A minibinder for ribonuclease VapC

The target was ribonuclease VapC from Alphaproteobacteria.

Target sequence: MIAIDTNIVVRLLTRDEAQWARAHALVRDNEVFVASTVVLEADWVLRSVHRYARQEIVRALEMFSRLPRVRFQEPERVAAALQMAGEGVDLADALHLAAADGCEALVTFDRRFARLAAGARPPVREP

Starting binder sequence: MKRLERLIKKLEKELEEEKEKNGGKNTPKMEKIHLSIFFLEMLKMQGKSDEEILEKYKKYIKENQ

The two are predicted to dock like this:
Amino acid sequence: MIAIDTNIVVRLLTRDEAQWARAHALVRDNEVFVASTVVLEADWVLRSVHRYARQEIVRALEMFSRLPRVRFQEPERVAAALQMAGEGVDLADALHLAAADGCEALVTFDRRFARLAAGARPPVREP
Amino acid sequence: MKRLERLIKKLEKELEEEKEKNGGKNTPKMEKIHLSIFFLEMLKMQGKSDEEILEKYKKYIKENQ
Repeated sequence: MIAIDTNIVVRLLTRDEAQWARAHALVRDNEVFVASTVVLEADWVLRSVHRYARQEIVRALEMFSRLPRVRFQEPERVAAALQMAGEGVDLADALHLAAADGCEALVTFDRRFARLAAGARPPVREP
Repeated sequence: MKRLERLIKKLEKELEEEKEKNGGKNTPKMEKIHLSIFFLEMLKMQGKSDEEILEKYKKYIKENQ
């Protein structure tokens, strides 16, 4: 099993032709581990540098997670975050909420996030 | 249904058939089908035309058989 960084993930998801074949070969030939910090960074890079919409990022990461030799750190938390992001929550916020499992609440100044996450566990509330 | 969408649906069906045939266990054939679907879907997201995607797919299959 090998770990891959954000640059490998982004090249796979954007098909950067210069390096895509090498990144593809890594996933073809190896069991591949993706840390949650890499998922979070990939979201930012795809959104800020590559101008992907939230739905495009969610779809790309969902398709990537379905590859049988790709293993996300805490894959059930990432899957839950991707589902919530598909419903309108920013993916970073969804990842933070998924990581807060077992806490009594996730506290935020973001009223939109608290409203969209109504009914989630843990509860998302303003201070 | 457009040619690209028929191809993806065909690949998804082949994947489910292979999965059922092998008791849900992952096989090298399933891995190749997963990667093929992933390749096609990522090109769609980049906004490439269906014709360009299908042409790139033919090359991809030859290189990754």

Every structure and binding outcome described here was predicted by computation, and none was measured.

The first variant placed L35I/E41D in the starting binder, the initial reference, and shifted predicted binding sharply for the worse. Both positions lay in the binder's second helix, where L35 had rested against target R28 and L67, and E41 had formed a salt bridge with target R59 while touching M63. Isoleucine branches closer to the backbone than leucine, and aspartate has less reach than glutamate. Either might have disturbed the fit, but the variant could not be placed reliably on the target, and the two effects could not be separated.

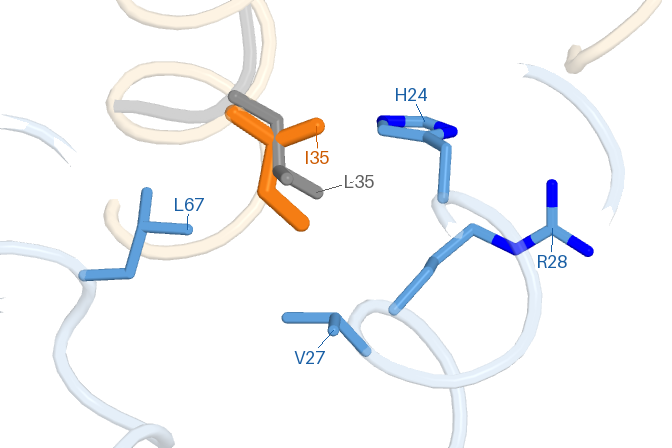
L35I beside target H24, V27, R28 and L67, with the old side chain in gray, the new one in orange and target residues in blue, as in all the close-ups. Throughout, dashed lines are the polar contacts of just the one model drawn; the text follows the consensus of the predictions, so the two can differ.

With H34S, also in the second helix, the computed verdict on binding was steady. The histidine had lain against P68 in a target loop, and the much smaller serine still reached that proline. The ring therefore seemed dispensable for this contact. The reference kept its histidine.

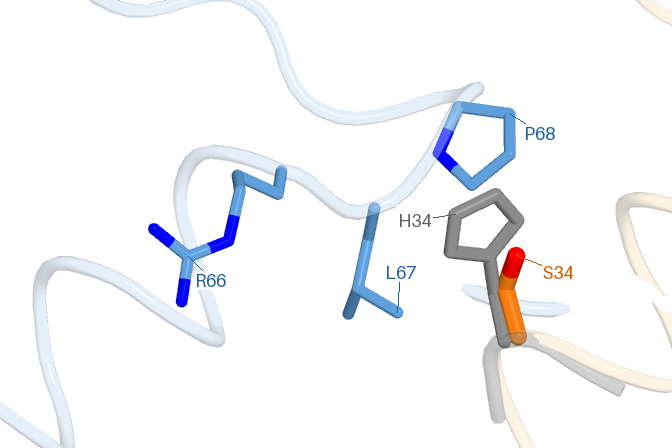
H34S beside target R66, L67 and P68.

The binder carrying H34F underperformed the reference in predicted binding. Phenylalanine also met target P68, and elsewhere binder K44 moved away from the like charge of target R59. Neither observation explained the loss. Since serine had been tolerated, the position may have been poorly suited to a larger, wholly nonpolar ring.

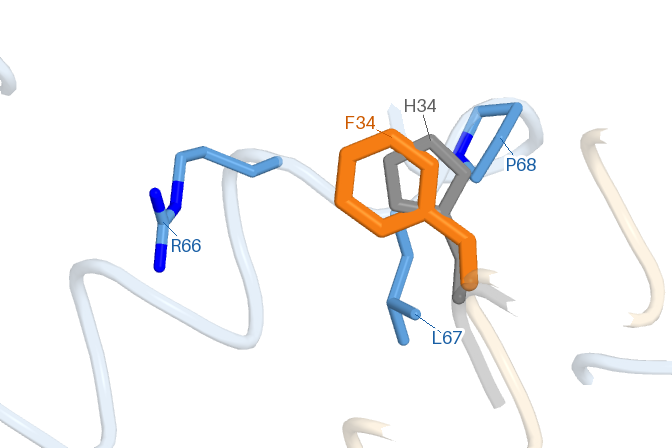
H34F beside target R66, L67 and P68.

For E31W, the modelled consequence for complex formation was a large loss. The glutamate, early in the second helix, had lain against target P68 and R69. No dependable placement was found for the tryptophan variant. A bulky, rigid indole may have been hard to accommodate against that loop, though there was no structure firm enough to confirm a clash.

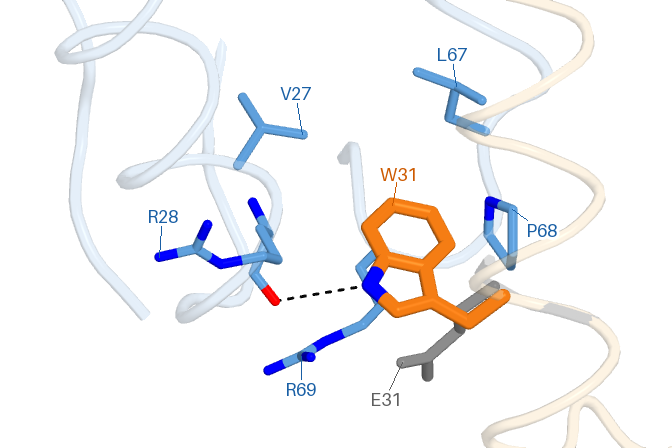
E31W beside target V27, R28, L67, P68 and R69.

L35I, placed alone in the reference, shifted predicted binding unfavorably. The leucine's contacts with target R28 and L67 were lost, and isoleucine touched H24 instead. As the two side chains are equally large and similarly hydrophobic, shape was the likely issue. The loss was smaller than with L35I/E41D, suggesting that shortening binder E41 had added to the damage in that pair.

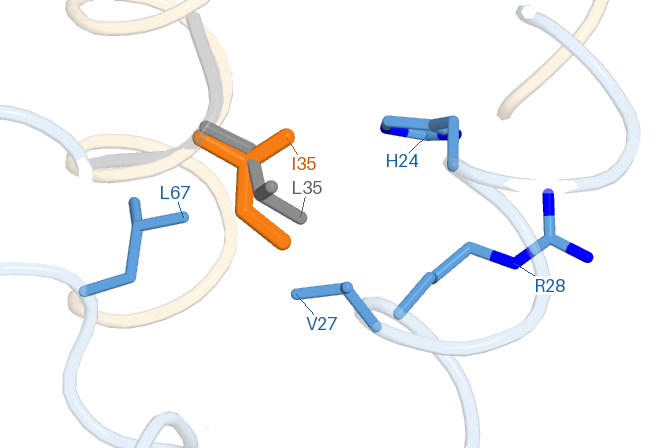
L35I beside target H24, V27, R28 and L67.

The predicted verdict on F39A was no real change in binding. This phenylalanine in the second helix had leaned on target W20, and alanine stayed in touch with the tryptophan despite having only a methyl group. An aromatic pairing can look important in a model, but this one apparently contributed little. The replacement was not kept.

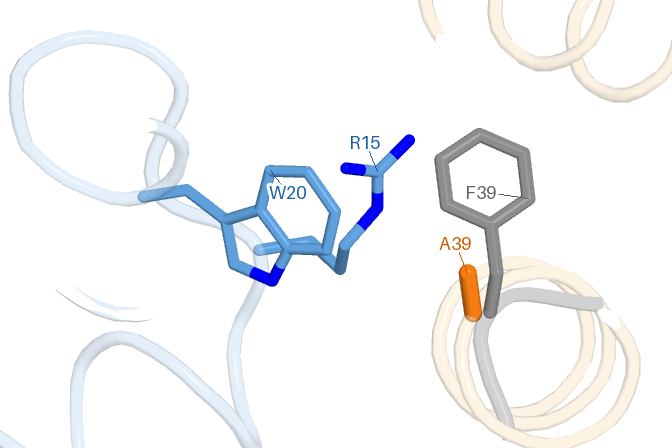
F39A beside target R15 and W20.

Carrying Q46E, the binder fell far short of the reference in modelled binding. The glutamine, at the far end of the second helix, had hydrogen-bonded to the backbone of target T14 and rested against R15. The variant yielded no trustworthy complex. Glutamate has nearly the same shape but lacks the amide's hydrogen-bond donor, so it may have left a negative charge facing a backbone carbonyl. The nearby arginine evidently did not compensate.

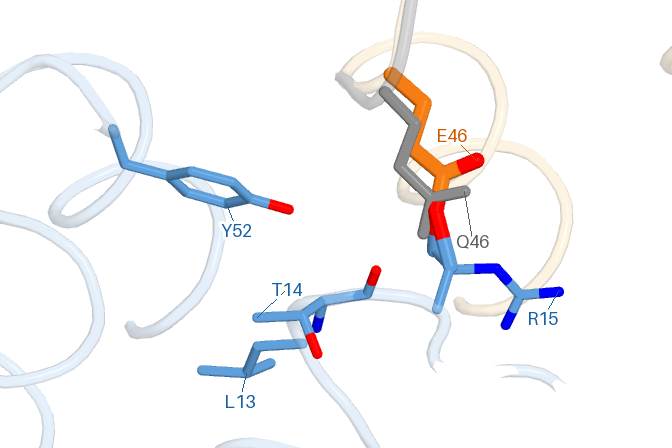
Q46E beside target L13, T14, R15 and Y52.

N26F/F39D made essentially no difference to predicted complex formation. In the binder loop preceding the second helix, F26 touched target P68 as the asparagine had. D39 gave up the contact with target W20 and hydrogen-bonded to H24. Meanwhile, binder Y60 in the third helix lost its own hydrogen bond to that histidine, and binder E31 came away from P68. Gains and losses may have cancelled, although the result agreed with F39A in suggesting that position 39 did not need a ring. Neither replacement was carried forward.

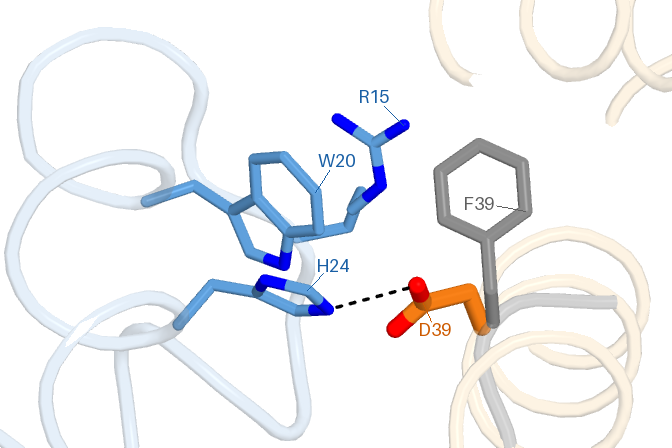
F39D, from N26F/F39D, beside target R15, W20 and H24.

E31Q left computed binding about where it was. The binder, however, adopted a different pose. Whereas the glutamate had met target P68 and R69, the glutamine hydrogen-bonded to the backbone of target R51 and lay against Y52. The similar outcome thus came from another arrangement and was weak evidence that the charge was unimportant in the original one. The reference was unchanged.

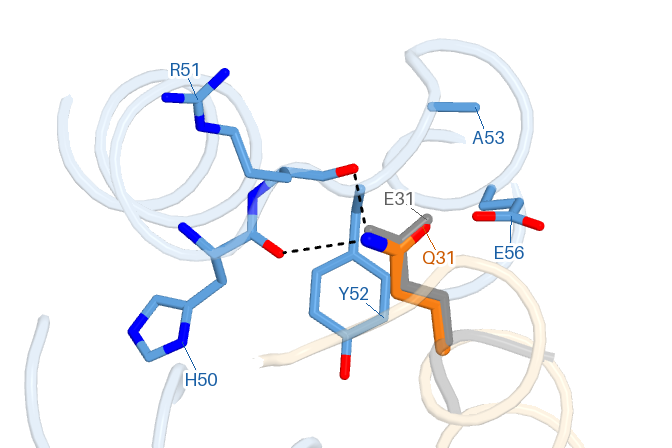
E31Q beside target H50, R51, Y52, A53 and E56, with the old binder laid onto the new pose.

For M45Y, the verdict was much worse predicted binding. The methionine, late in the second helix, had fitted among target Y52, E56 and A60. With tyrosine there, the position of the binder became uncertain. Methionine can bend to follow a surface, and a broad, rigid ring probably demanded more room than this site offered.

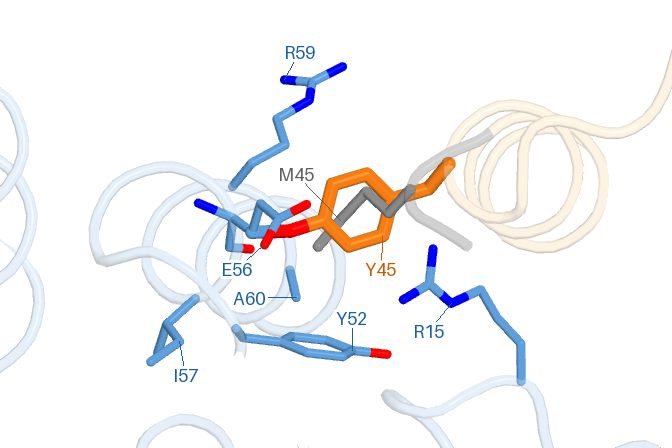
M45Y beside target R15, Y52, E56, I57, R59 and A60.

The binder with N26Q roughly matched the reference in predicted binding. The longer amide preserved the loop's contact with target P68, and binder K44 again drew away from target R59 without evident benefit. Together with the earlier phenylalanine variant, this suggested that position 26 was undemanding. The asparagine stayed.

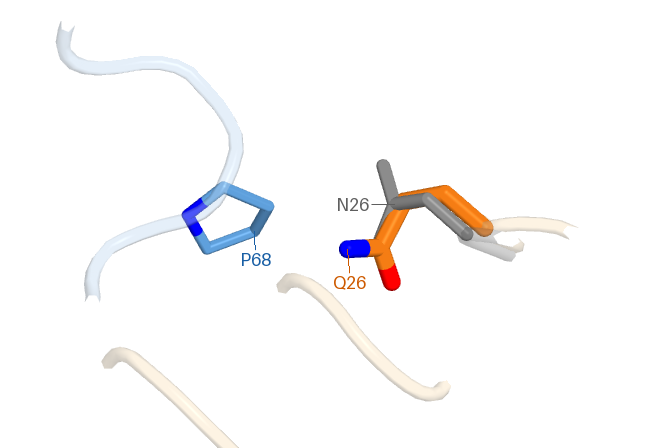
N26Q beside target P68.

L43A had no appreciable consequence for the modelled strength of the complex. The leucine in the second helix had lain against target R15, which alanine only grazed, and the like-charge approach of binder K44 to target R59 also disappeared. Contact with the flexible arginine appeared to be worth little, though removing it brought no advantage and the leucine was retained.

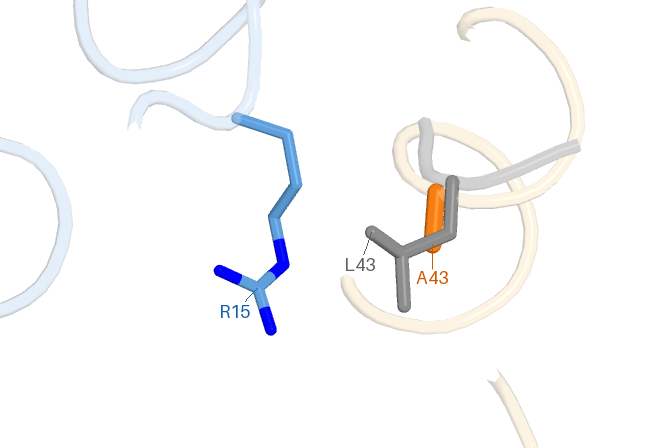
L43A beside target R15.

Introducing L35Q into the reference moved predicted binding in the unfavorable direction. Glutamine kept the leucine's contacts with target R28 and L67 and added a hydrogen bond to H24. Binder Y60, however, lost both its hydrogen bond to H24 and its contact with target W20. The new amide may have competed with the tyrosine while offering L67 a less hydrophobic partner. With isoleucine also faring worse, the position seemed to depend on both the shape and the nonpolar character of leucine.

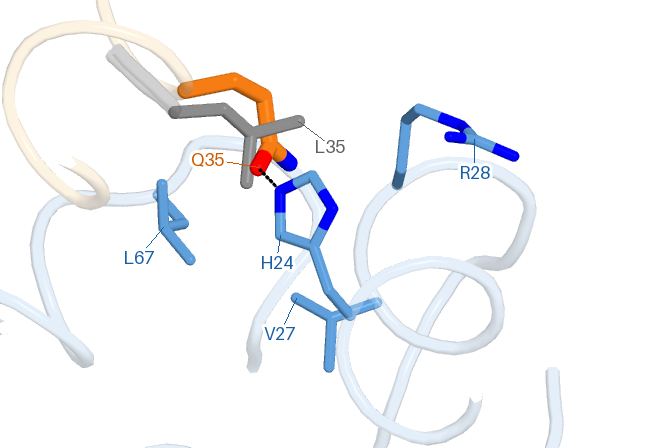
L35Q beside target H24, V27, R28 and L67.

With M45I, the computed verdict was improved binding. Isoleucine preserved the methionine's contacts with target Y52, E56 and A60 and also reached R59. A compact, branched hydrophobic side chain plausibly filled this site more snugly, consistent with the poor showing of the bulkier tyrosine. Binder K44 also moved away from target R59, but that had happened in variants that gained nothing, making it an unlikely explanation by itself. The M45I variant became the reference.

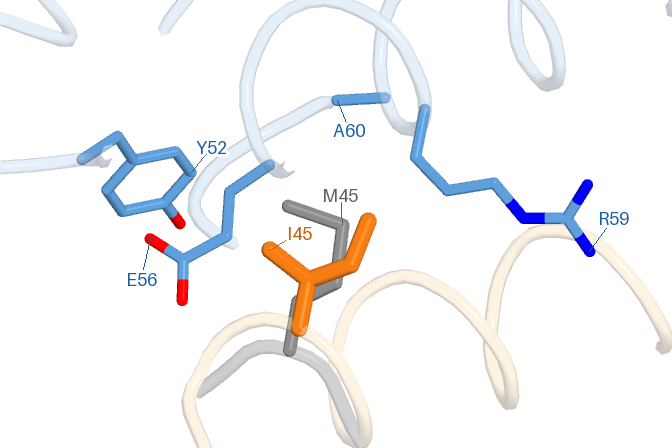
M45I beside target Y52, E56, R59 and A60.

Carrying H34D, the binder was predicted to bind less well than the new reference. Aspartate maintained the contact with target P68, as every residue tried there had, so the contacts did not account for the decline. One possibility was the cost of partly shielding a charge from water against a proline, and another was aspartate's low preference for helices. Either would fit the tolerance for neutral serine.

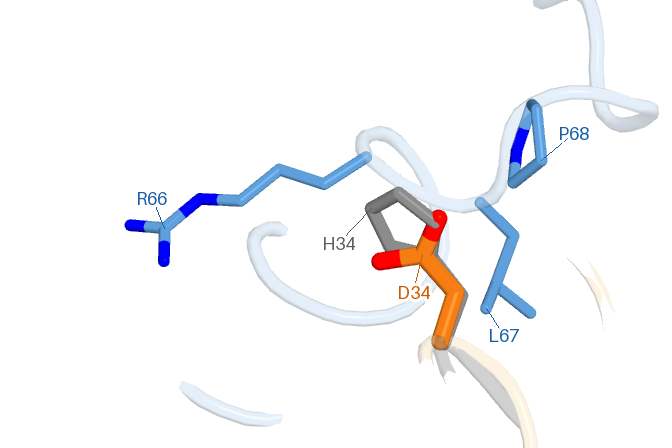
H34D beside target R66, L67 and P68.

I37L/N64F brought a gain in predicted complex formation. Position 37, in the second helix, only brushed target M63 with either side chain. Binder N64, near the end of the third helix, had hydrogen-bonded to target R28 in the starting design but made only glancing contact with H24 and R28 in the reference. The phenylalanine settled against target W20, A21 and H24, while its backbone hydrogen-bonded to R28. Elsewhere, binder H34 gained a hydrogen bond to the backbone of target R66, and binder E41 lay more closely against R59. Covering the partly aromatic patch was a plausible source of the gain, but neither replacement was tried alone, and L37 could have helped the helix settle. Both joined M45I in the reference.

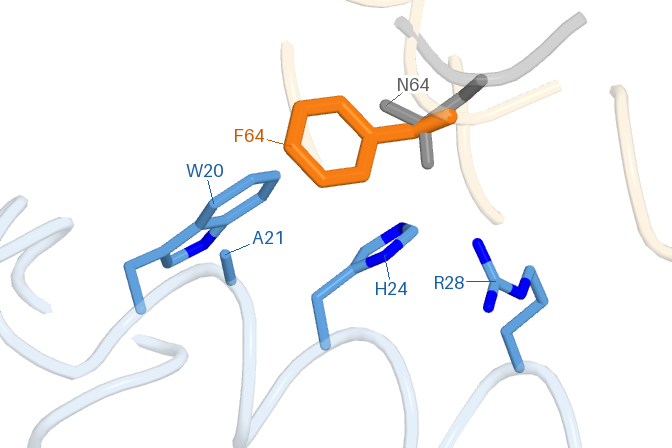
N64F, from I37L/N64F, beside target W20, A21, H24 and R28.

E31Q/E41T, when added to that reference, shifted expected binding unfavorably. Q31 stayed against target R69 but lost P68. T41 still touched target R59 and M63 but could not form the salt bridge. Losing that charge pair was a reasonable explanation, in keeping with the earlier variant containing E41D. It remained unproven, since position 41 was never changed alone and E31Q by itself had been assessed in an earlier reference and a different pose. The pair was not kept.

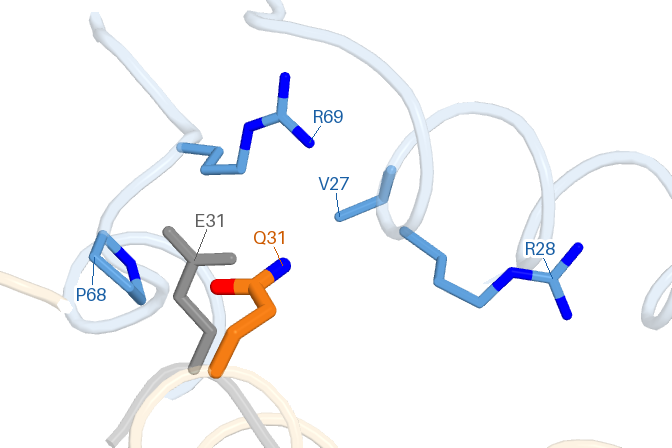
E31Q, from E31Q/E41T, beside target V27, R28, P68 and R69.

The best design overall carried I37L/M45I/N64F. Its predicted binding was far better than that of the starting binder, and its interface was modelled with confidence.

Final binder sequence: MKRLERLIKKLEKELEEEKEKNGGKNTPKMEKIHLSLFFLEMLKIQGKSDEEILEKYKKYIKEFQ

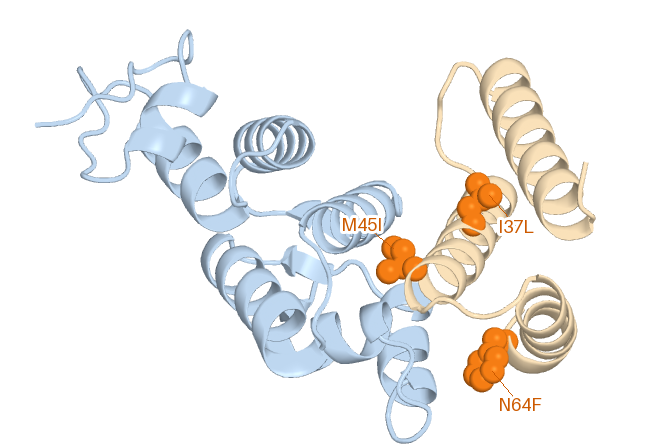
The whole final complex, with the target in pale blue, the binder in pale orange and the side chains that differ from the start as orange spheres.

The predictions favored a binder that laid a hydrophobic face of its second helix across the target. At the center, binder F38 met target L12, L13, M63, F64 and L67, and binder M42 met L13, A60 and M63, although neither was varied. Around them, the preferred residues were leucine at 35 against target R28 and L67, compact isoleucine at 45 against Y52, E56, R59 and A60, and glutamine at 46 to bond with the T14 backbone. Glutamate at 41, long enough to pair with target R59, was supported only by double replacements. From the third helix, aromatic Y60 and F64 covered target W20 and H24, with the benefit of binder F64 seen only alongside L37.

The predictions disfavored large rings at binder positions 31, 34 and 45, acids at 34 and 46, and isoleucine or glutamine at 35. Histidine or serine suited position 34, and positions 26, 39 and 43 tolerated the changes tried without gaining from them. Overall, the models favored close-fitting nonpolar side chains, flanked by polar groups with the reach and chemistry to meet their target partners.